# Editing a nanobody against an EfeO-type cupredoxin-like protein

The target is an EfeO-type cupredoxin-like domain-containing protein from Leucobacter: MLAILLSVGLAGCAAGKPPVVPSDDDAKVAVTVRVVDNSFEPSEITIDAGQAVNWVFEGPSSEHDVVADDGSFVSELMRSGSYTHVFTDAGSFDYLCSTHPEMRGNVTVE

The starting nanobody, numbered sequentially rather than by an antibody scheme: QVQLVETGGGLVQPGGSLRLSCTASGFTFSIKSMTWYRQAPGKQRELVAVILAVNNYTNYTDSVRGRFTISRDNTKNMVYLQMNSLKPEDTAVYYCNVFGGDSWGQGTQVTVSS

In silico complex, binder last:
Amino acid sequence: MLAILLSVGLAGCAAGKPPVVPSDDDAKVAVTVRVVDNSFEPSEITIDAGQAVNWVFEGPSSEHDVVADDGSFVSELMRSGSYTHVFTDAGSFDYLCSTHPEMRGNVTVE
Amino acid sequence: QVQLVETGGGLVQPGGSLRLSCTASGFTFSIKSMTWYRQAPGKQRELVAVILAVNNYTNYTDSVRGRFTISRDNTKNMVYLQMNSLKPEDTAVYYCNVFGGDSWGQGTQVTVSS
Repeated sequence: MLAILLSVGLAGCAAGKPPVVPSDDDAKVAVTVRVVDNSFEPSEITIDAGQAVNWVFEGPSSEHDVVADDGSFVSELMRSGSYTHVFTDAGSFDYLCSTHPEMRGNVTVE
Repeated sequence: QVQLVETGGGLVQPGGSLRLSCTASGFTFSIKSMTWYRQAPGKQRELVAVILAVNNYTNYTDSVRGRFTISRDNTKNMVYLQMNSLKPEDTAVYYCNVFGGDSWGQGTQVTVSS
């Protein structure tokens, strides 16, 4: 609604979790990150552009997800399972768990 | 280099309100997610609130949920923390930061006491 001059039939709800981005299940995994109560292990990784990261959800007690601060990868909440994202562009990609915002990770892509 | 300047702290009675402000520079503010942390004496710094750049999604630690509101103004490179229904356990030095950042300002002291 930065176009506040227009409230004409526009619905601007931006308070929710960013939309889930489907997992890249066909990708060859370069790095695996374990998602456990309450950390990403390892929390900081470096990969090359074109490589994929696989987050493996191990719980055991809590559901977690991965939510990129730019919305480019967003998983569903899981206690167990995995989620894969291919990083095509160089950059630094911070993410968090939506239910445990103190859980932070970073992927650096070269 | 990242610079962060926190203001708005002070002494307030329980049940009162304060609004903290953070002026940020040294990076492209509009594309960075922002956080508030606090640190009470003898305790580790803890997350209070986060606002993501992508869609202004906000989240809070459980102890402040429903009482504190994080917001931002990209035209002024500022992030805010509106603190309502303050309790003595909210007494701490409050810091803003870029999400994932490791550069810290001086913080602003909030003291809640009768």

Every structure and outcome here comes from prediction rather than measurement.

Against the starting sequence, the candidate with p.Ser33Arg, p.Ala53Val, p.Asn55Asp and p.Phe99Leu likely loses heavily on binding. Originally, binder Ser33 hydrogen-bonds to target Asp69, which Ala53 grazes. Binder Asn55 bonds to the target's Gly16 backbone, and Phe99 rests against target Asp69, Asp94, Tyr95, Leu96 and Arg104. The edited binder has no reliable placement, so the cause stays open.

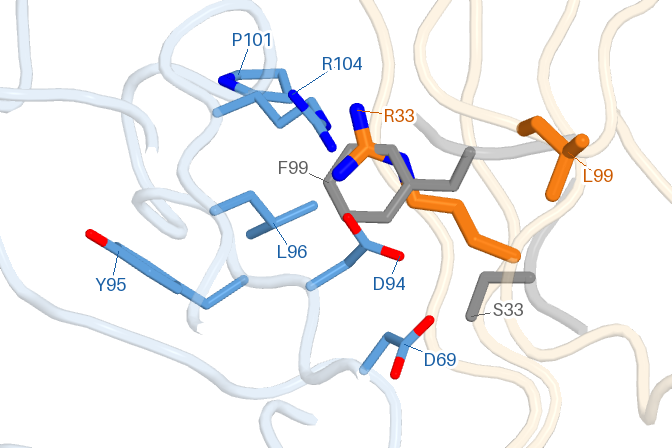
Edits p.Phe99Leu and p.Ser33Arg, overlaid on the earlier pose near target Asp69 and Leu96, with old side chains gray, new ones orange and target residues blue. Only one of the repeated predictions is pictured each time, with dashes for its possible hydrogen bonds; the text follows the consensus of the predictions, so the two can differ.

Compared with the parent sequence, meaning the best design so far, the binder carrying p.Leu52Val and p.Val54Ala shows a loss of predicted affinity. In CDR2, Val52 still meets target Asp69, while Ala54 gains a backbone hydrogen bond to it but leaves target Gly71. Binder Val50 also loses target Leu96, and Phe99 loses Asp69. The smaller side chains may loosen the fit.

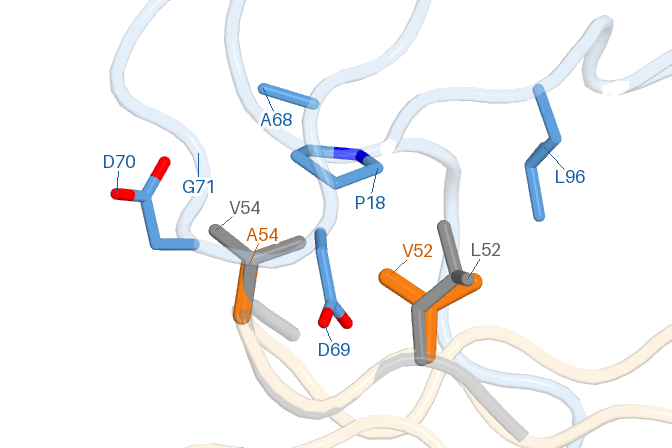
Edits p.Val54Ala and p.Leu52Val near target Pro18 and Asp69, with the old binder overlaid on the new pose.

Carrying p.Val50Gln, the binder forms a weaker predicted interaction than the parent sequence. This CDR2 residue trades target Leu96 for Pro101. Binder Leu52 picks up Leu96, but Phe99 parts from target Asp69, Tyr95 and Leu96. A longer, polar side chain seems to disturb this hydrophobic cluster.

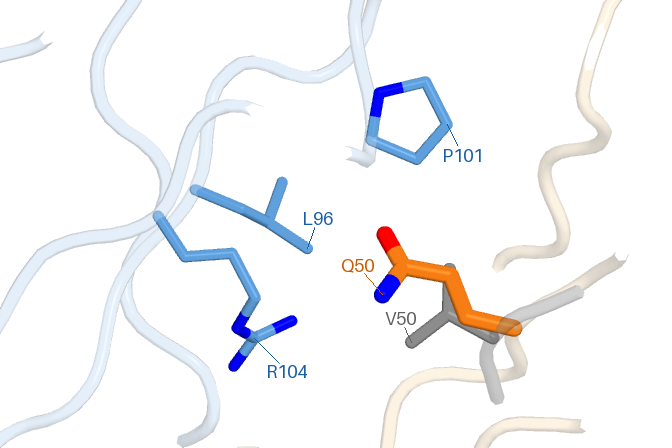
Edit p.Val50Gln beside target Leu96, Pro101 and Arg104.

Here p.Val50Trp and p.Val54Tyr sharply lower predicted binding. In the parent sequence, Val50 touches target Leu96, and Val54 sits against target Pro18 and the Asp69 to Gly71 loop. Large rings may not fit these spaces, but no dependable complex emerges to show whether either clashes.

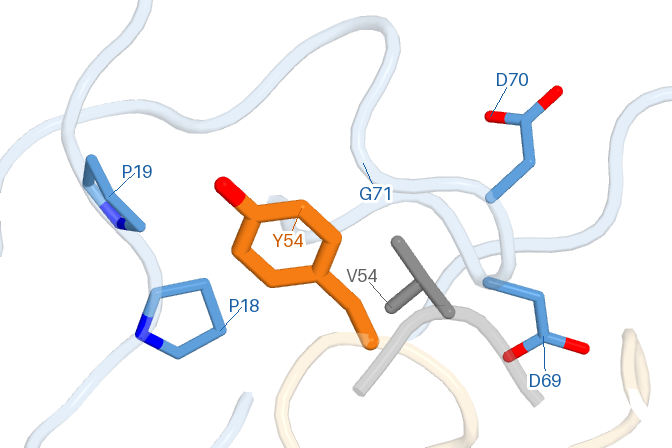
Edit p.Val54Tyr near target Pro18, Asp69 and Asp70.

Following p.Ile31Thr and p.Asn55Arg, modelled binding is greatly reduced. Ile31 in CDR1 has no consistent target contact, whereas binder Asn55 engages target Gly16 and Pro18. That makes the long, charged arginine the likelier culprit, although the edits come together and the new pose is uncertain.

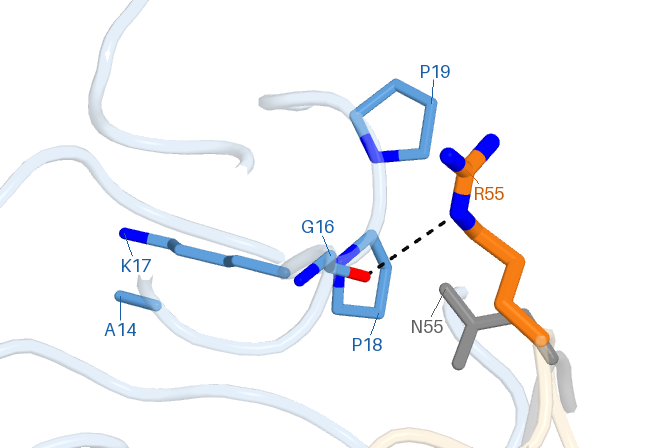
Edit p.Asn55Arg beside target Gly16, Lys17 and Pro18.

Against the parent sequence, the candidate with p.Asn59Ser and p.Phe99Arg likely wins on binding, and both edits carry forward. Ser59 in CDR2 keeps asparagine's hydrogen bond to the target's Ser98 backbone and its contact with Pro101. In CDR3, Arg99 forms a salt bridge with target Asp69 and bonds to the target's Tyr95 backbone, though it lies near the like charge of target Arg104. Framework Arg65 gains a hydrogen bond to the target's Thr99 backbone. Either edit could account for the gain.

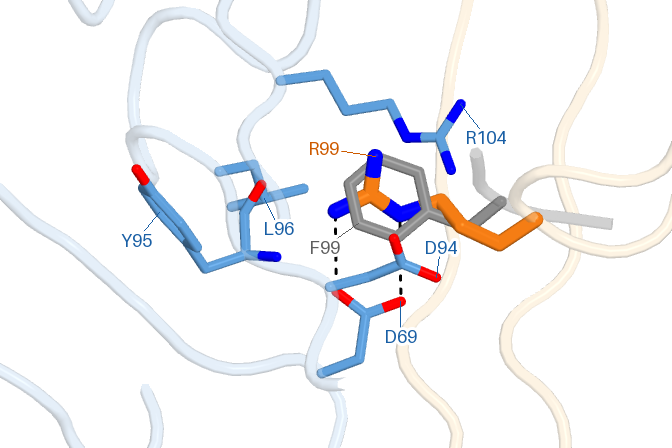
Edit p.Phe99Arg among target Asp69, Tyr95 and Arg104.

In comparison to the new parent sequence, the binder carrying p.Val54Ala, p.Ser59Asn, p.Arg99Phe and p.Asp102Ser shows a large loss of predicted affinity. Binder Ala54 again leaves target Gly71, Phe99 cannot keep the salt bridge, and Arg65 loses its bond. Binder Asn59 makes the same contacts as serine, and position 102 has no steady partner either way. The loss cannot be assigned to one edit.

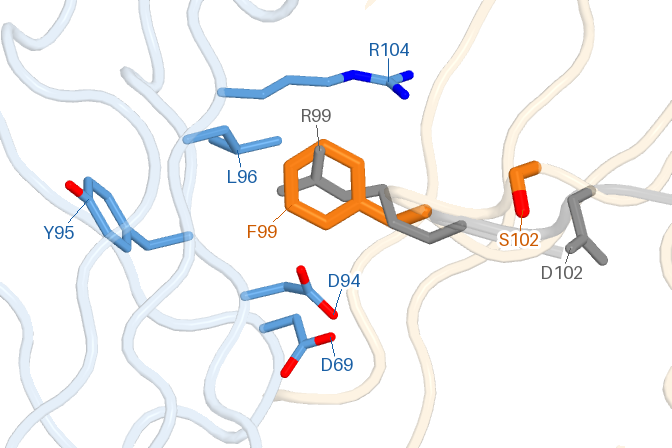
Edits p.Arg99Phe and p.Asp102Ser, shown with target Asp69, Leu96 and Arg104.

Carrying p.Arg99Phe alone, the binder forms a stronger predicted interaction than the parent sequence and replaces it. The ring gives up the salt bridge but again covers target Asp69, Asp94, Tyr95, Leu96 and Arg104. Broad packing, without a positive charge beside Arg104, appears to suit this patch better. The design now differs from the start only by p.Asn59Ser, so the earlier gain traces to serine.

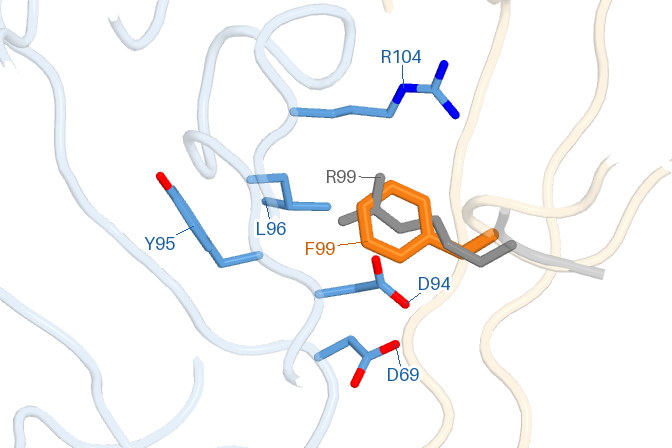
Edit p.Arg99Phe among target Asp94, Leu96 and Arg104.

Here p.Thr28Ile and p.Ser59Phe lower predicted binding by a wide margin. Binder position 28 has no lasting target contact before or after. Phe59 reaches target Lys17, Pro18 and Ser98 but cannot make serine's hydrogen bond. The binder shifts, separating its Val50 from target Leu96 and its Tyr57 from target Ser98, which suggests that the ring is poorly accommodated in this sequence.

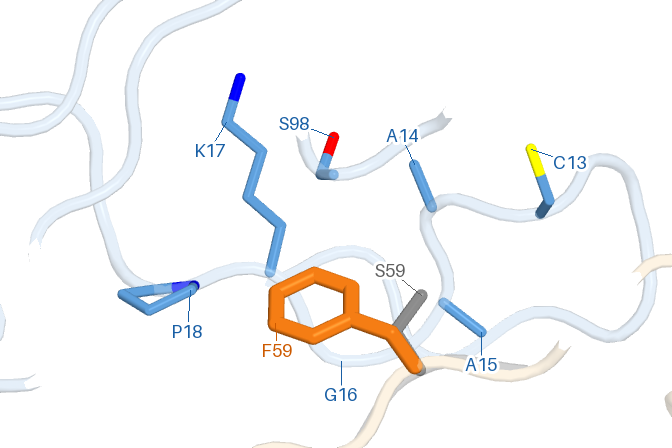
Edit p.Ser59Phe near target Lys17, Pro18 and Ser98, with the old binder overlaid on the new pose.

Following p.Val54Ile, p.Asn55Gly, p.Tyr57Ile and p.Phe99Met, expected binding falls steeply. The binder gives up the Asn55 and Tyr57 side chains that bond to the backbone of target Gly16 and Ser98, as well as the ring over target Leu96. It also adds bulk beside target Asp69 and Asp70. Without a trustworthy pose, these effects cannot be separated.

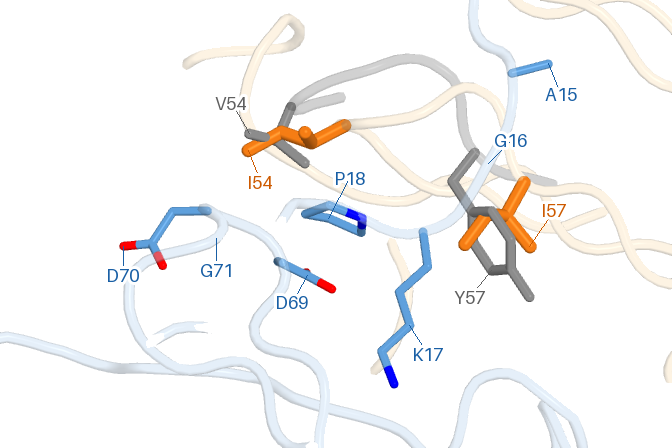
Edits p.Tyr57Ile and p.Val54Ile near target Lys17, Pro18 and Asp69.

Against the parent sequence, the candidate with p.Thr28Ile, p.Ala53Arg, p.Asn55Glu and p.Ser59Phe likely wins on binding, and all four edits carry forward. In CDR2, Arg53 reaches target Asp69 and Asp70, forming a salt bridge with the former, where alanine had no steady contact. Glu55 gives up the bond to target Gly16 and only brushes Ala14, while binder Ile28 still has no regular partner. Phe59 now lies against target Lys17, Leu96, Ser98 and Pro101. Since the edits at 28 and 59 fare badly on their own, the change at 53, 55 or both makes the difference, perhaps by letting the ring settle onto Leu96.

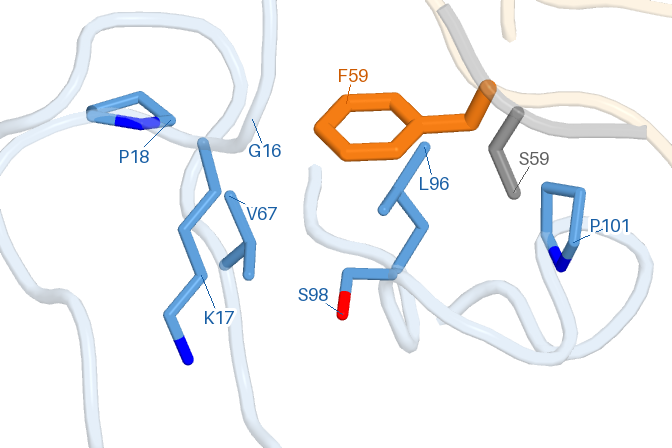
Edit p.Ser59Phe among target Lys17, Leu96, Ser98 and Pro101.

Compared with this parent sequence, the binder carrying p.Asn56Gly and p.Tyr57Leu shows a loss of computed affinity. Binder Asn56 only skims target Ala14, a touch that glycine loses. Tyr57 lies along the target loop from Ala14 to Pro18, whereas leucine covers only Gly16 to Pro18. Reduced coverage is a plausible cause, though glycine could also make CDR2 more flexible.

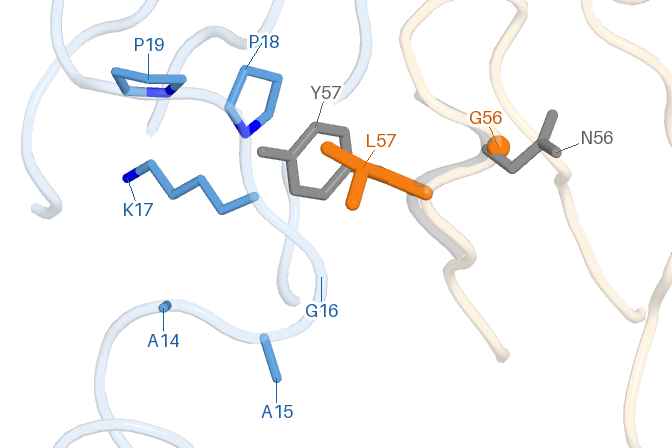
Edits p.Tyr57Leu and p.Asn56Gly beside target Ala14 to Pro19.

Carrying p.Ser33Thr, p.Tyr57Gly, p.Phe59Leu and p.Phe99Leu, the binder is predicted to interact more weakly than the parent sequence. Its Thr33 preserves the hydrogen bond to target Asp69, but Gly57 hardly reaches the loop that tyrosine covered. The binder moves, and its positions 50, 59 and 99 all lose target Leu96. A new hydrogen bond from binder Tyr37 to target Glu102 apparently cannot make up for the missing rings.

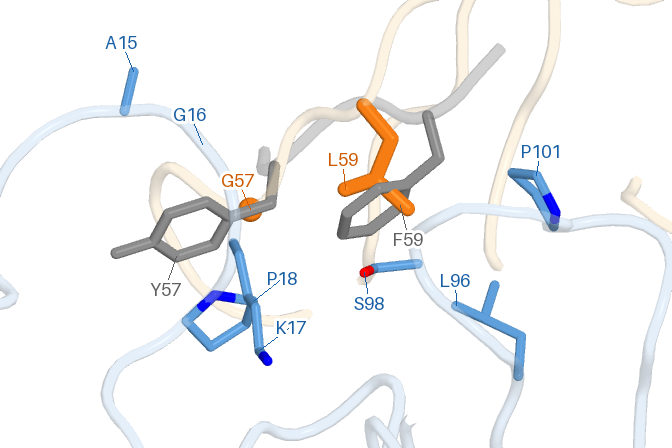
Edits p.Phe59Leu and p.Tyr57Gly near target Pro18, Leu96 and Pro101.

Here p.Arg53Phe keeps predicted binding about steady, and the parent sequence retains arginine. Phenylalanine touches the same target residues, Asp69 and Asp70, without forming a salt bridge. The charge at this position therefore seems dispensable.

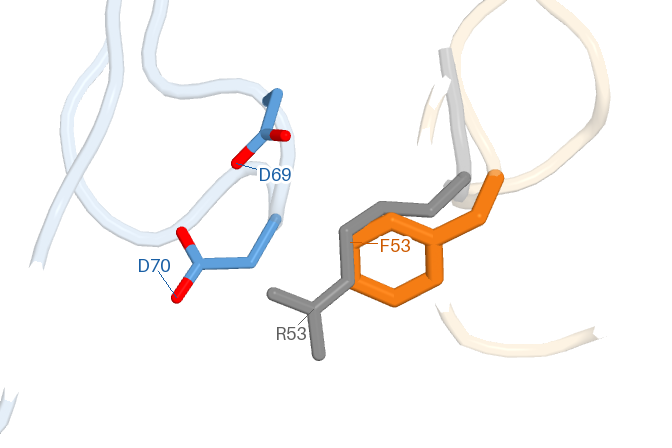
Edit p.Arg53Phe beside target Asp69 and Asp70.

Following p.Phe59Gln, modelled binding is greatly reduced. Glutamine restores a hydrogen bond to the target's Ser98 backbone and keeps target Pro101, but loses Lys17 and Leu96. Binder Arg65 also loses its bond to target Thr99. In this background, the ring's packing appears to be worth much more than the recovered hydrogen bond.

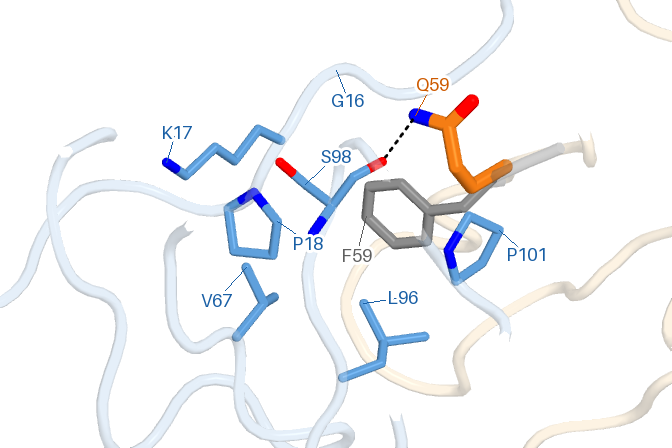
Edit p.Phe59Gln among target Lys17, Leu96 and Ser98.

Against the parent sequence, the candidate with p.Phe59Trp and p.Phe99Ile likely loses heavily on binding. Both phenylalanines lean on target Leu96 in the parent. Tryptophan may be too large, and branched isoleucine may be a poor substitute for a flat ring, but the complex is too uncertain to tell.

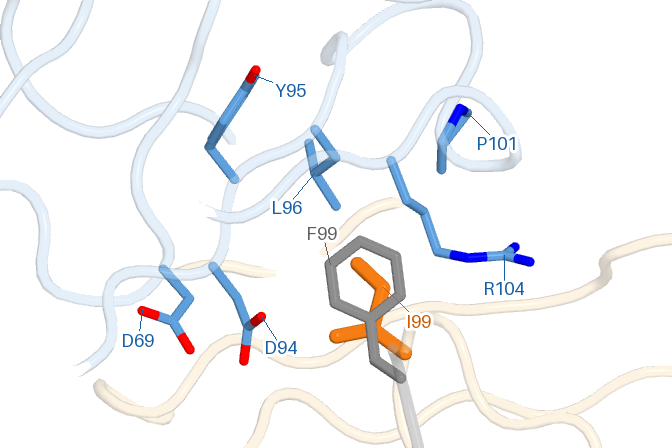
Edit p.Phe99Ile near target Tyr95, Leu96 and Arg104.

In comparison to the parent sequence, the binder carrying p.Ser33Arg shows a large loss of predicted affinity. In CDR1, arginine replaces serine's hydrogen bond to target Asp69 with a salt bridge and also reaches target Leu96. However, binder Leu52, Arg53 and Val54 lose their packing against target Pro18, Asp69 and Asp70, respectively. The long side chain probably crowds CDR2 out of its fit.

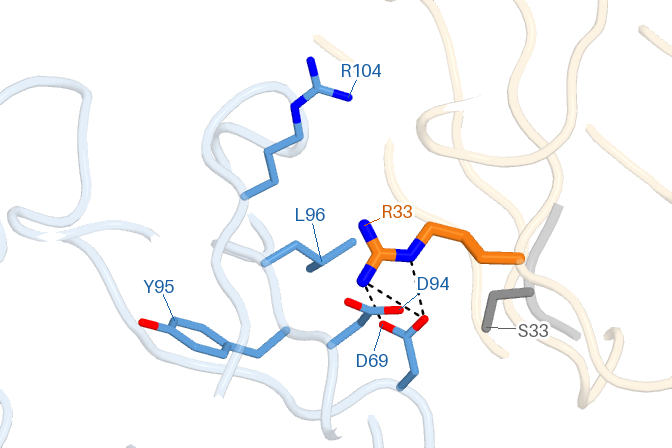
Edit p.Ser33Arg near target Asp69 and Leu96.

The best design overall carries p.Thr28Ile, p.Ala53Arg, p.Asn55Glu and p.Asn59Phe relative to the start. It has a confidently modelled interface and is predicted to bind far better than the starting nanobody.

Its sequence: QVQLVETGGGLVQPGGSLRLSCTASGFIFSIKSMTWYRQAPGKQRELVAVILRVENYTFYTDSVRGRFTISRDNTKNMVYLQMNSLKPEDTAVYYCNVFGGDSWGQGTQVTVSS

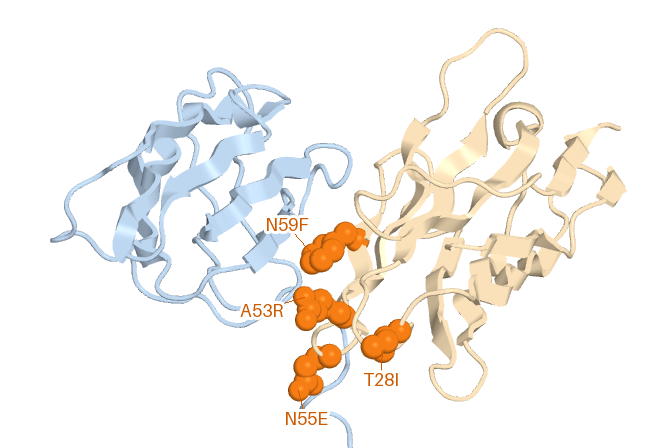
The whole final complex, with the target pale blue, the binder pale orange and the side chains that differ from the start as orange spheres.

For this target, the predictions favor a hydrophobic cluster of binder Val50, Phe59 and Phe99 around target Leu96, with binder Tyr57 lying along the target's Ala14 to Pro18 loop. Phe59 depends on its neighbors: it is favored alongside the edits at 53 and 55, while serine does better without them. Around target Asp69 and Asp70, the favored binder has a small hydrogen-bonding serine at 33, aliphatic Leu52 and Val54, and either arginine or phenylalanine at 53. Framework Leu47 and Arg65 add contacts along target Thr99 to Glu102.

The predictions argue against arginine at binder position 33, glutamine at 50 or 59 and, mostly on the evidence of combined edits, replacing the rings at 57 and 99. They also give little reason to chase a salt bridge to target Asp69. Arginine forms one from binder position 33, 53 or 99, yet at each an uncharged residue is predicted to do about as well or better.